User: The target is a putative molybdenum carrier protein from Gammaproteobacteria, possibly just one domain of it, and the binder is a nanobody. Where do they meet?

Target sequence: MTLQRIISGGQTGADRGALDAALEAGFPCGGWCPDGRKAEDGPIDPRYPVEALPGAGYRKRTIRNIQDSDGTVIFSPGEPVGGSALTFAQCERLGKPCLVIDTSQYTPTRAAEVLEGTLQQRHIQVLNVAGSSEGRNPGIQTYVRETFGVLLGSGRRKESLVDR

Starting nanobody: QVQLVETGGGSVQAGDSLTLSCAASERISSFHKIGWYRQVPGKEREPVAALLKYETFPNYADSVEGRFTISRDNAKNTMYLRMSSLKPEDTAVYYCAASHNWRKIGEFDYWGQGTQVTVSS

Co-folded model of the target and the binder:
Amino acid sequence: MTLQRIISGGQTGADRGALDAALEAGFPCGGWCPDGRKAEDGPIDPRYPVEALPGAGYRKRTIRNIQDSDGTVIFSPGEPVGGSALTFAQCERLGKPCLVIDTSQYTPTRAAEVLEGTLQQRHIQVLNVAGSSEGRNPGIQTYVRETFGVLLGSGRRKESLVDR
Amino acid sequence: QVQLVETGGGSVQAGDSLTLSCAASERISSFHKIGWYRQVPGKEREPVAALLKYETFPNYADSVEGRFTISRDNAKNTMYLRMSSLKPEDTAVYYCAASHNWRKIGEFDYWGQGTQVTVSS
């Protein structure tokens, strides 16, 4: 596996699920969070190794995490909306690899297989994780934690183009 | 409804390049996925390359990665497959395929009629 580091903005849901899995696996993780460590459930717990970006709200820290990564995965039930749609558009504008994983279409195990194939094909070493917050889509934090738990614990086969 | 029309097929020699076009009756960006399949007589269709709406990079079958390039021109509603370093095993009918909505993995709603590519050794 080429992956060396997972980063996110530290928000509930997808962001935090990835950090939870990385911490559980002892895998390098971090990222930029908003000034004041802002998140939907209050200040981000110090156990999460994200760094506040001075003067930044959600938008600026998202751009910085995209820029600091080799690619971005966005977890969304169905088509991305709101902040997730904006994140995708920013990846396009910045010319950065980005994929959306439809949490309604894939189990966590299948999501991990898709992601592993993308990481290998695109040579991604630093992966930025984005997606829905837990408040917007309850259960997504667990889904993403499970996905990365599988990814970080595996030598899985590369997903074929047929399965997509 | 949606129409996909492939052009650009032909006969070439091993090592040559060839570019296929797929003209769509709708904007390429409206499809959840659009791509190229190929079929050798007596075998199942196999995927070659695809563009997914919510991925910023193309996807390729292992057998063509590094040799083929998929691209699109949204103004012309046209998708392209540039095939380089062609091999006899690339000989097949090439189909354009597309799907509008989130579908089960591997399902496509629309298919073109296909264009023949023949590669002689």

Model: The site centres on the target's C98 to D102 strand, with neighbouring loops and the helices bearing F88 and T118. The starting nanobody also reaches the target's C-terminal tail. Numbering is sequential along each chain, not an antibody scheme. All structures and binding changes here come from a computer model, not from measurement.

User: What does I105V+G106L do in the nanobody's CDR3?

Model: I105 lies against target Q105, Y106 and R164, while G106 only grazes R164. Predicted binding is essentially unchanged. The valine keeps just R164, the leucine meets target L161, V162 and R164, and binder W102 and R103 add contacts. Gains and losses may cancel, and the working design stays as it is.

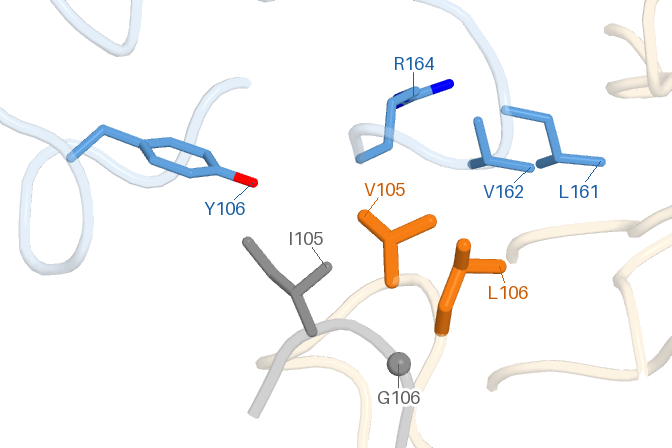
I105V+G106L near target Y106, L161, V162 and R164, with old side chains gray, new ones orange and target residues blue. Each close-up shows one of several predicted models, with close polar atoms joined by dashes; a bond that most other predictions lack is treated as absent in the text.

User: And Y54V, in CDR2?

Model: Y54 hydrogen-bonds to target E79, rests against E79, P80, F88 and V100, and pairs its backbone with V100. Computed binding goes down sharply. No reliable pose emerges, probably because valine has neither the ring to cover that surface nor the hydroxyl to reach E79.

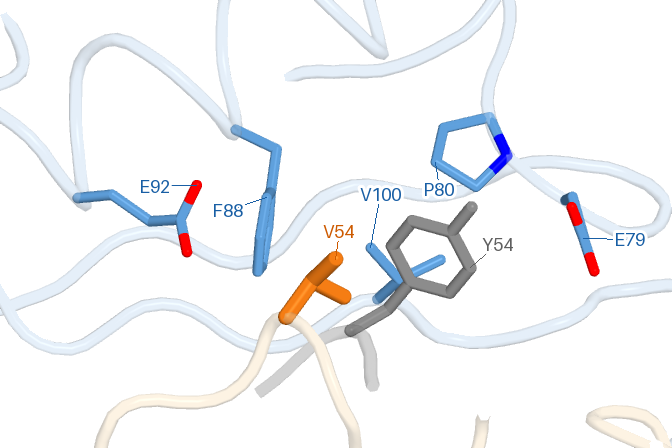
Y54V overlaid on the earlier pose, with target E79, P80, F88 and V100.

User: What about T56N+P58R?

Model: In CDR2, T56 touches target F88, E92 and C98 and hydrogen-bonds to the backbone of K96 and C98. P58 brushes target R122. The variant comes out far behind in the prediction, with no dependable placement. Asparagine may fit the threonine's niche poorly, or arginine may repel R122.

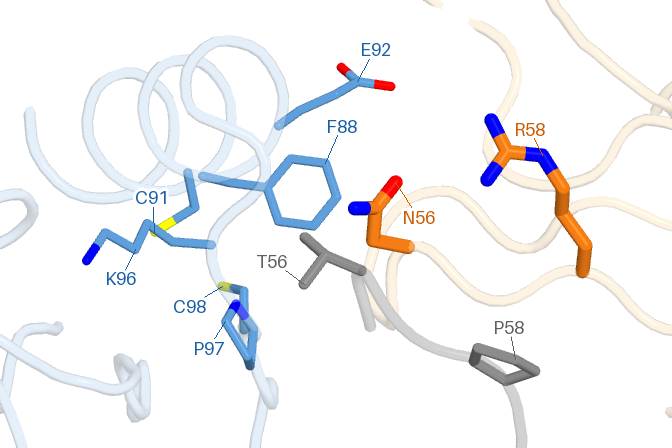
T56N+P58R with target F88, E92, K96 and C98.

User: How does N59Y+I105Q fare?

Model: CDR2's N59 touches target L161 and hydrogen-bonds to R164, and I105 meets that same arginine plus target Q105 and Y106. Predicted binding is greatly reduced, and the model cannot settle on a complex. Tyrosine could crowd the tail, or glutamine could be too polar for the isoleucine's spot.

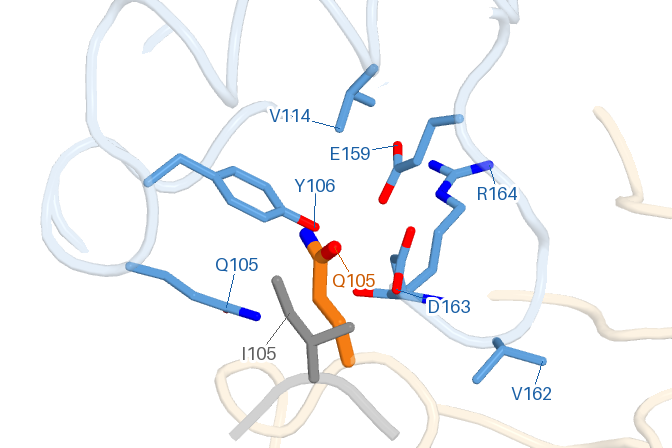
I105Q overlaid on the earlier pose, near target Q105, Y106 and R164.

User: Next is T56W+W102N.

Model: T56 sits between the target's strand and its F88 helix. In CDR3, W102 covers target G78, E79 and D102 and hydrogen-bonds to E79. Computed binding drops steeply, leaving no trustworthy pose. Tryptophan is plausibly too large at 56, while asparagine gives up a broad ring at 102. Either could be responsible.

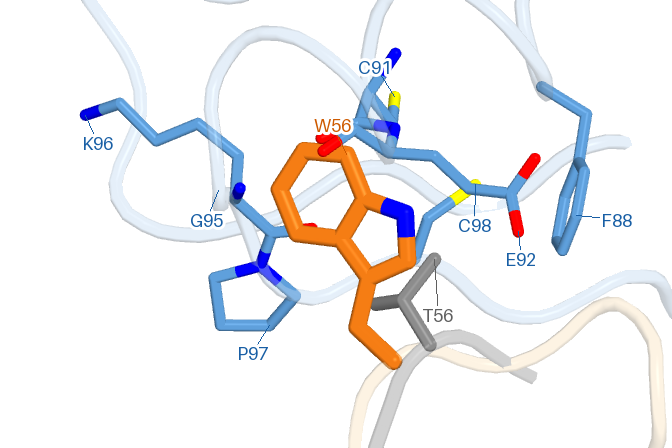
T56W overlaid on the earlier pose, among target F88, C91, E92 and C98.

User: What happens with F57R?

Model: This CDR2 phenylalanine nestles among target P97, C98, L99, T118 and R122. The swap falls far behind in the prediction, and the binder's position becomes uncertain. A positive charge likely suits neither this largely nonpolar patch nor the nearby R122.

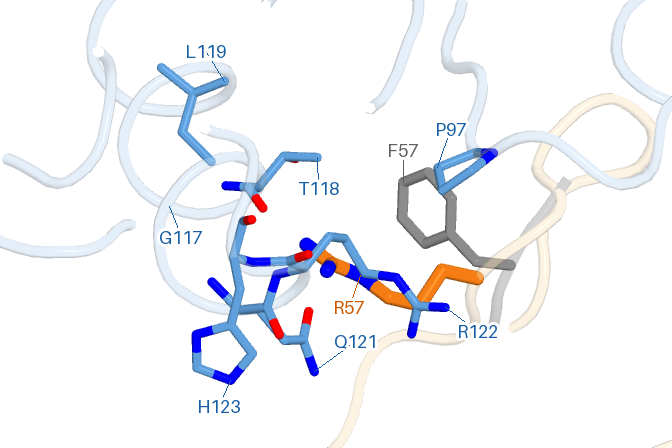
F57R overlaid on the earlier pose, near target P97, T118 and R122.

User: And K33L+G106E?

Model: K33, in CDR1, hydrogen-bonds to the backbone of target R164, which G106 just skims. Predicted binding is heavily reduced. Without a credible pose the cause is unclear, though glutamate might be unwelcome near the tail's acidic E159 and D163.

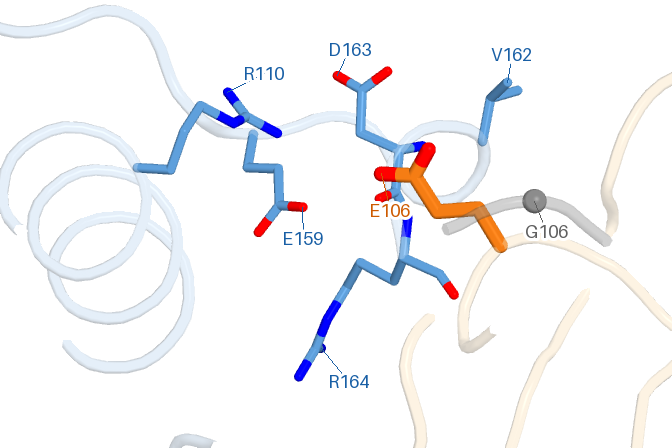
G106E overlaid on the earlier pose, near target E159, D163 and R164.

User: What about Y54N?

Model: The tyrosine spans target E79, P80, F88 and V100. With asparagine, computed binding goes down a long way, and no convincing complex forms. Asparagine can hydrogen-bond but is much shorter, so polarity seems no substitute for the ring's reach and surface.

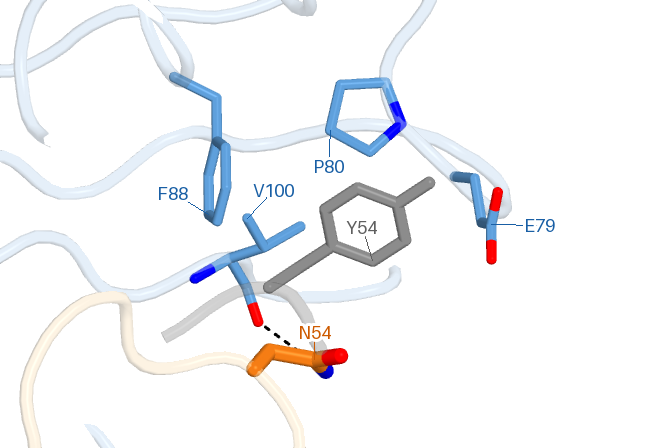
Y54N with target E79, P80, F88 and V100.

User: How about K33T+I105V?

Model: Both original residues contact target R164, and I105 also touches target Q105 and Y106. This pair comes out far behind in the prediction, with its docking unresolved. I105V was tolerated alongside G106L, which casts suspicion on K33T without isolating it.

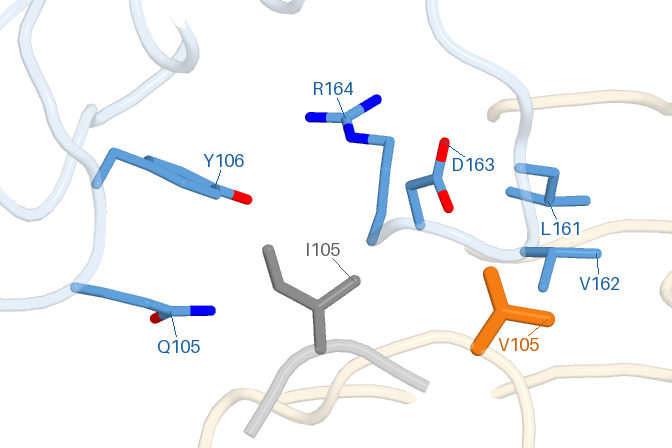
I105V overlaid on the earlier pose, near target Q105, Y106 and R164.

User: What does E55W+W102H give?

Model: E55, in CDR2, lies against target L99 and forms a salt bridge with R164. W102 covers the target's G78 and E79. Predicted binding is severely reduced, and no pose is dependable. Losing the acid, adding bulk beside the strand or shrinking the ring at 102 could each contribute.

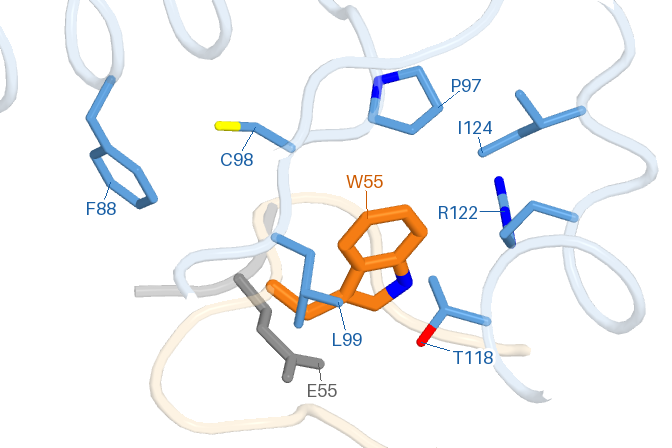
E55W with target C98, L99, T118 and R122.

User: And T56P+F57E?

Model: T56 hydrogen-bonds to the target's backbone at K96 and C98, and F57 sits by P97 and L99. Computed binding plunges, and the model finds no firm arrangement. Proline lacks the backbone NH used in strand pairing, and glutamate brings charge to a nonpolar patch, so both are suspects.

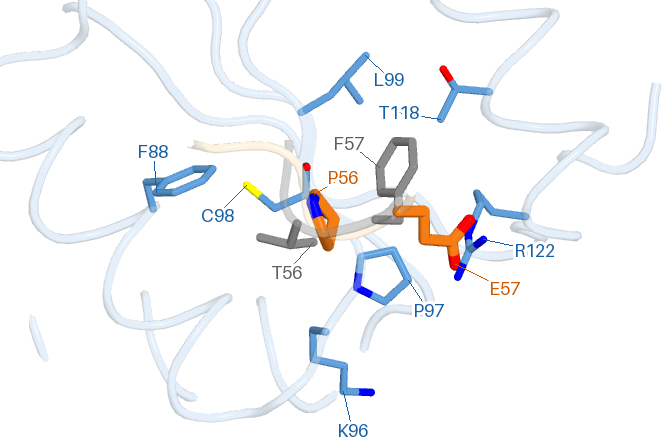
T56P+F57E overlaid on the earlier pose, with target K96, P97, C98 and L99.

User: What about Y54N+E55F?

Model: Y54 pairs with target V100 and bonds to E79, while E55 touches L99 and bridges to R164. The variant lands far behind in the prediction, without a reliable pose. Y54N alone does the same, so this shows only that E55F doesn't rescue it.

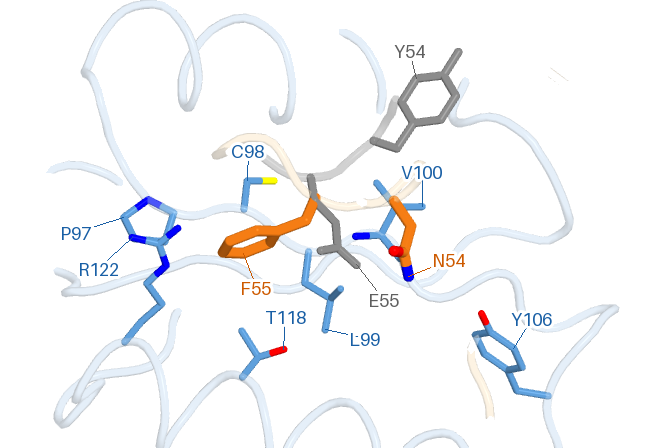
Y54N+E55F with target C98, L99, V100 and R122.

User: How does I105L do?

Model: The isoleucine contacts target Q105, Y106 and R164. Predicted binding stays about level. Leucine makes no lasting target contact, and binder Y54 loses touch with F88. The isoleucine's contacts apparently matter little in this design, and the swap is not kept.

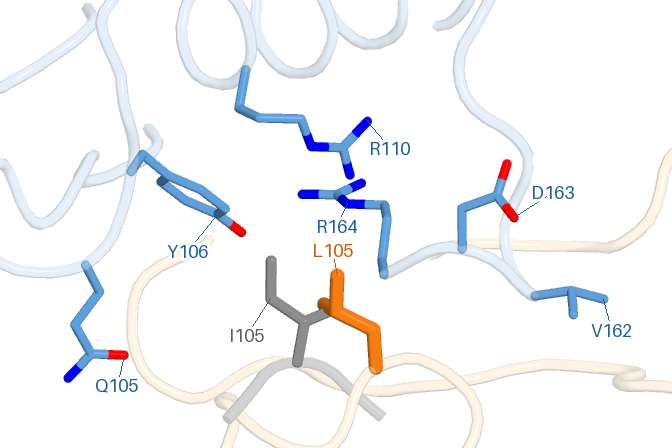
I105L near target Q105, Y106 and R164.

User: And F57W?

Model: F57 occupies the space among target P97, C98, L99, T118 and R122. Computed binding goes down markedly, and no clear pose remains. Since tryptophan is aromatic too, size and shape probably matter here as well as nonpolar character.

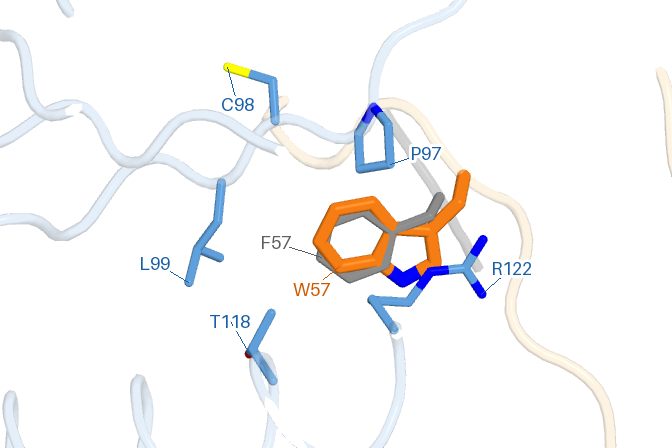
F57W with target P97, L99, T118 and R122.

User: What does K33P do?

Model: The lysine's contact is its hydrogen bond to target R164's backbone. Predicted binding is greatly improved, and K33P enters the working design. Proline itself has no persistent target contact. Elsewhere, binder Y60 gains a backbone hydrogen bond to target Q121 and binder R103 a salt bridge with D102, while I105 loses target Y106.

The effect looks indirect: proline restricts the backbone and may favor a useful loop shape. Merely removing lysine seems an incomplete explanation, since the leucine and threonine variants lose ground, although each carries a second swap.

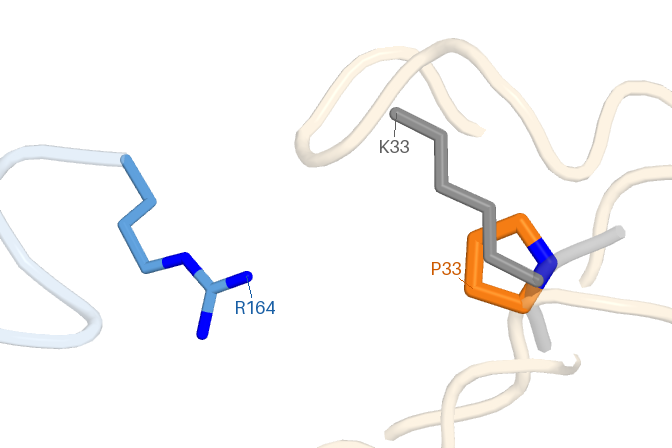
K33P with target R164.

User: With that proline in place, what about Y54I?

Model: Y54 is the ring lying against target E79, P80, F88 and V100. The variant comes out far behind the working design in the prediction and cannot be placed with confidence. Like valine and asparagine, isoleucine presumably cannot reproduce the combination of flat surface and distant hydroxyl.

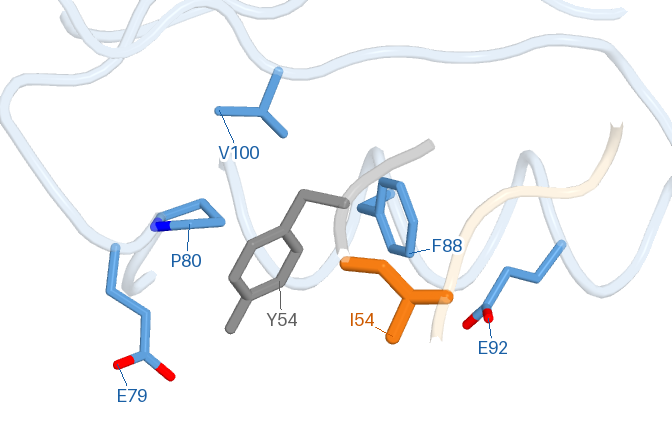
Y54I overlaid on the earlier pose, with target E79, P80, F88 and V100.

User: And R103Y+G106Y, in CDR3?

Model: R103 has a salt bridge with target D102 and a backbone hydrogen bond to Q105, while G106 has no stable contact. Computed binding goes up, and both swaps join the working design.

Binder Y103 lies against target D102, Q105 and Y106, hydrogen-bonding to Q105 and, through a backbone bond, to Y106. The binder's own Y106 only grazes target T118 and R122. The pose also shifts: binder E55 trades its R164 salt bridge for one with R122, T56 adds target C91, F57 adds G95, and framework P47 leaves the tail's L161 and V162. Broader contact at 103 may help, but neither swap is tested alone.

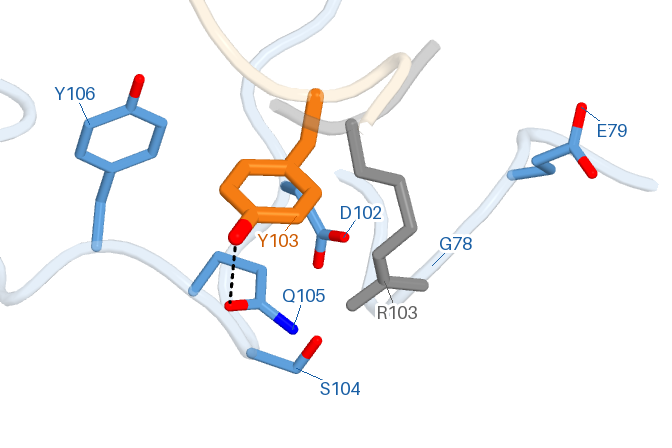
R103Y with target D102, Q105 and Y106.

User: What about E55L+T56I?

Model: E55 now touches target L99 and bridges to R122. T56 meets F88, C91, E92 and C98 and hydrogen-bonds to the backbone of K96 and C98. Predicted binding is sharply reduced. Leucine only brushes target F88, C98 and L99, while isoleucine keeps the threonine's packing but none of its hydrogen bonds. Binder F57 gains contact with R122, yet the lost polar links probably outweigh that.

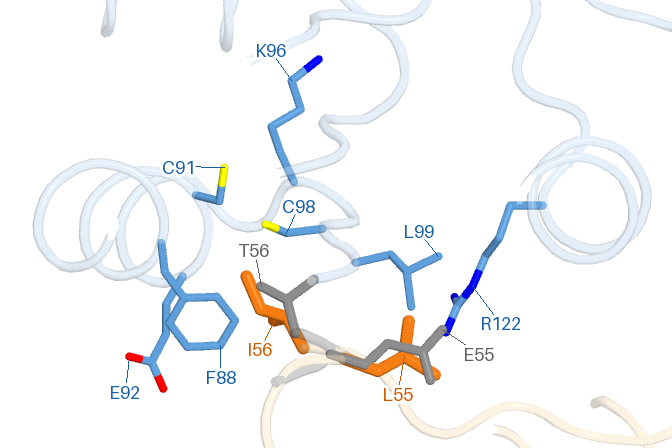
E55L+T56I with target F88, K96, C98, L99 and R122.

User: Which design is best overall?

Model: The working design, K33P+R103Y+G106Y, comes out far ahead of the start in the prediction, with a confidently modelled interface.

Final sequence: QVQLVETGGGSVQAGDSLTLSCAASERISSFHPIGWYRQVPGKEREPVAALLKYETFPNYADSVEGRFTISRDNAKNTMYLRMSSLKPEDTAVYYCAASHNWYKIYEFDYWGQGTQVTVSS

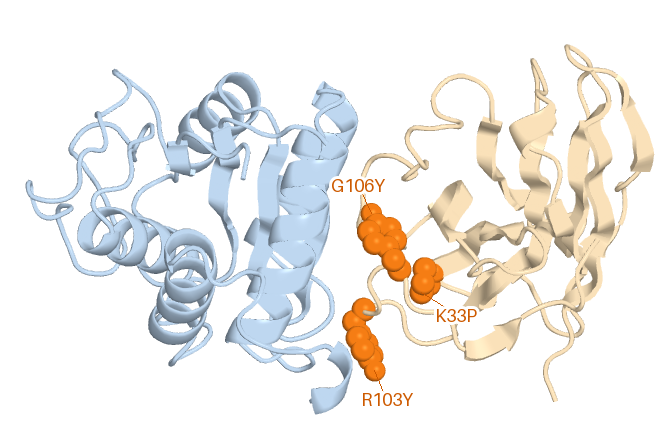
The whole final complex, with the target pale blue, the binder pale orange and side chains that differ from the start as orange spheres.

User: So what does this target want from a binder?

Model: The predictions favor a CDR2 that pairs its backbone with target C98 and V100. On the binder, that goes with tyrosine at 54 to cover P80 and F88 and bond to E79, and phenylalanine at 57, which ends up by target G95 to P97. Single swaps support both choices. They also favor an acid at 55 facing target R122 and a small hydroxyl-bearing residue at 56, though that evidence comes from paired swaps.

In CDR3, the favored design has tryptophan at 102 over target G78 and E79, tyrosine at 103 against target Q105 and Y106, and a barely engaged tyrosine at 106. Position 105 tolerates leucine in the starting design. Salt bridges from binder K53 to target E79 and binder E107 to target R110 flank the site. Proline at 33 seems to help indirectly, and contact with the target's tail appears dispensable.

The predictions argue against shrinking 54, putting charge or extra bulk at 57, and stripping the polar groups from 55 and 56 together.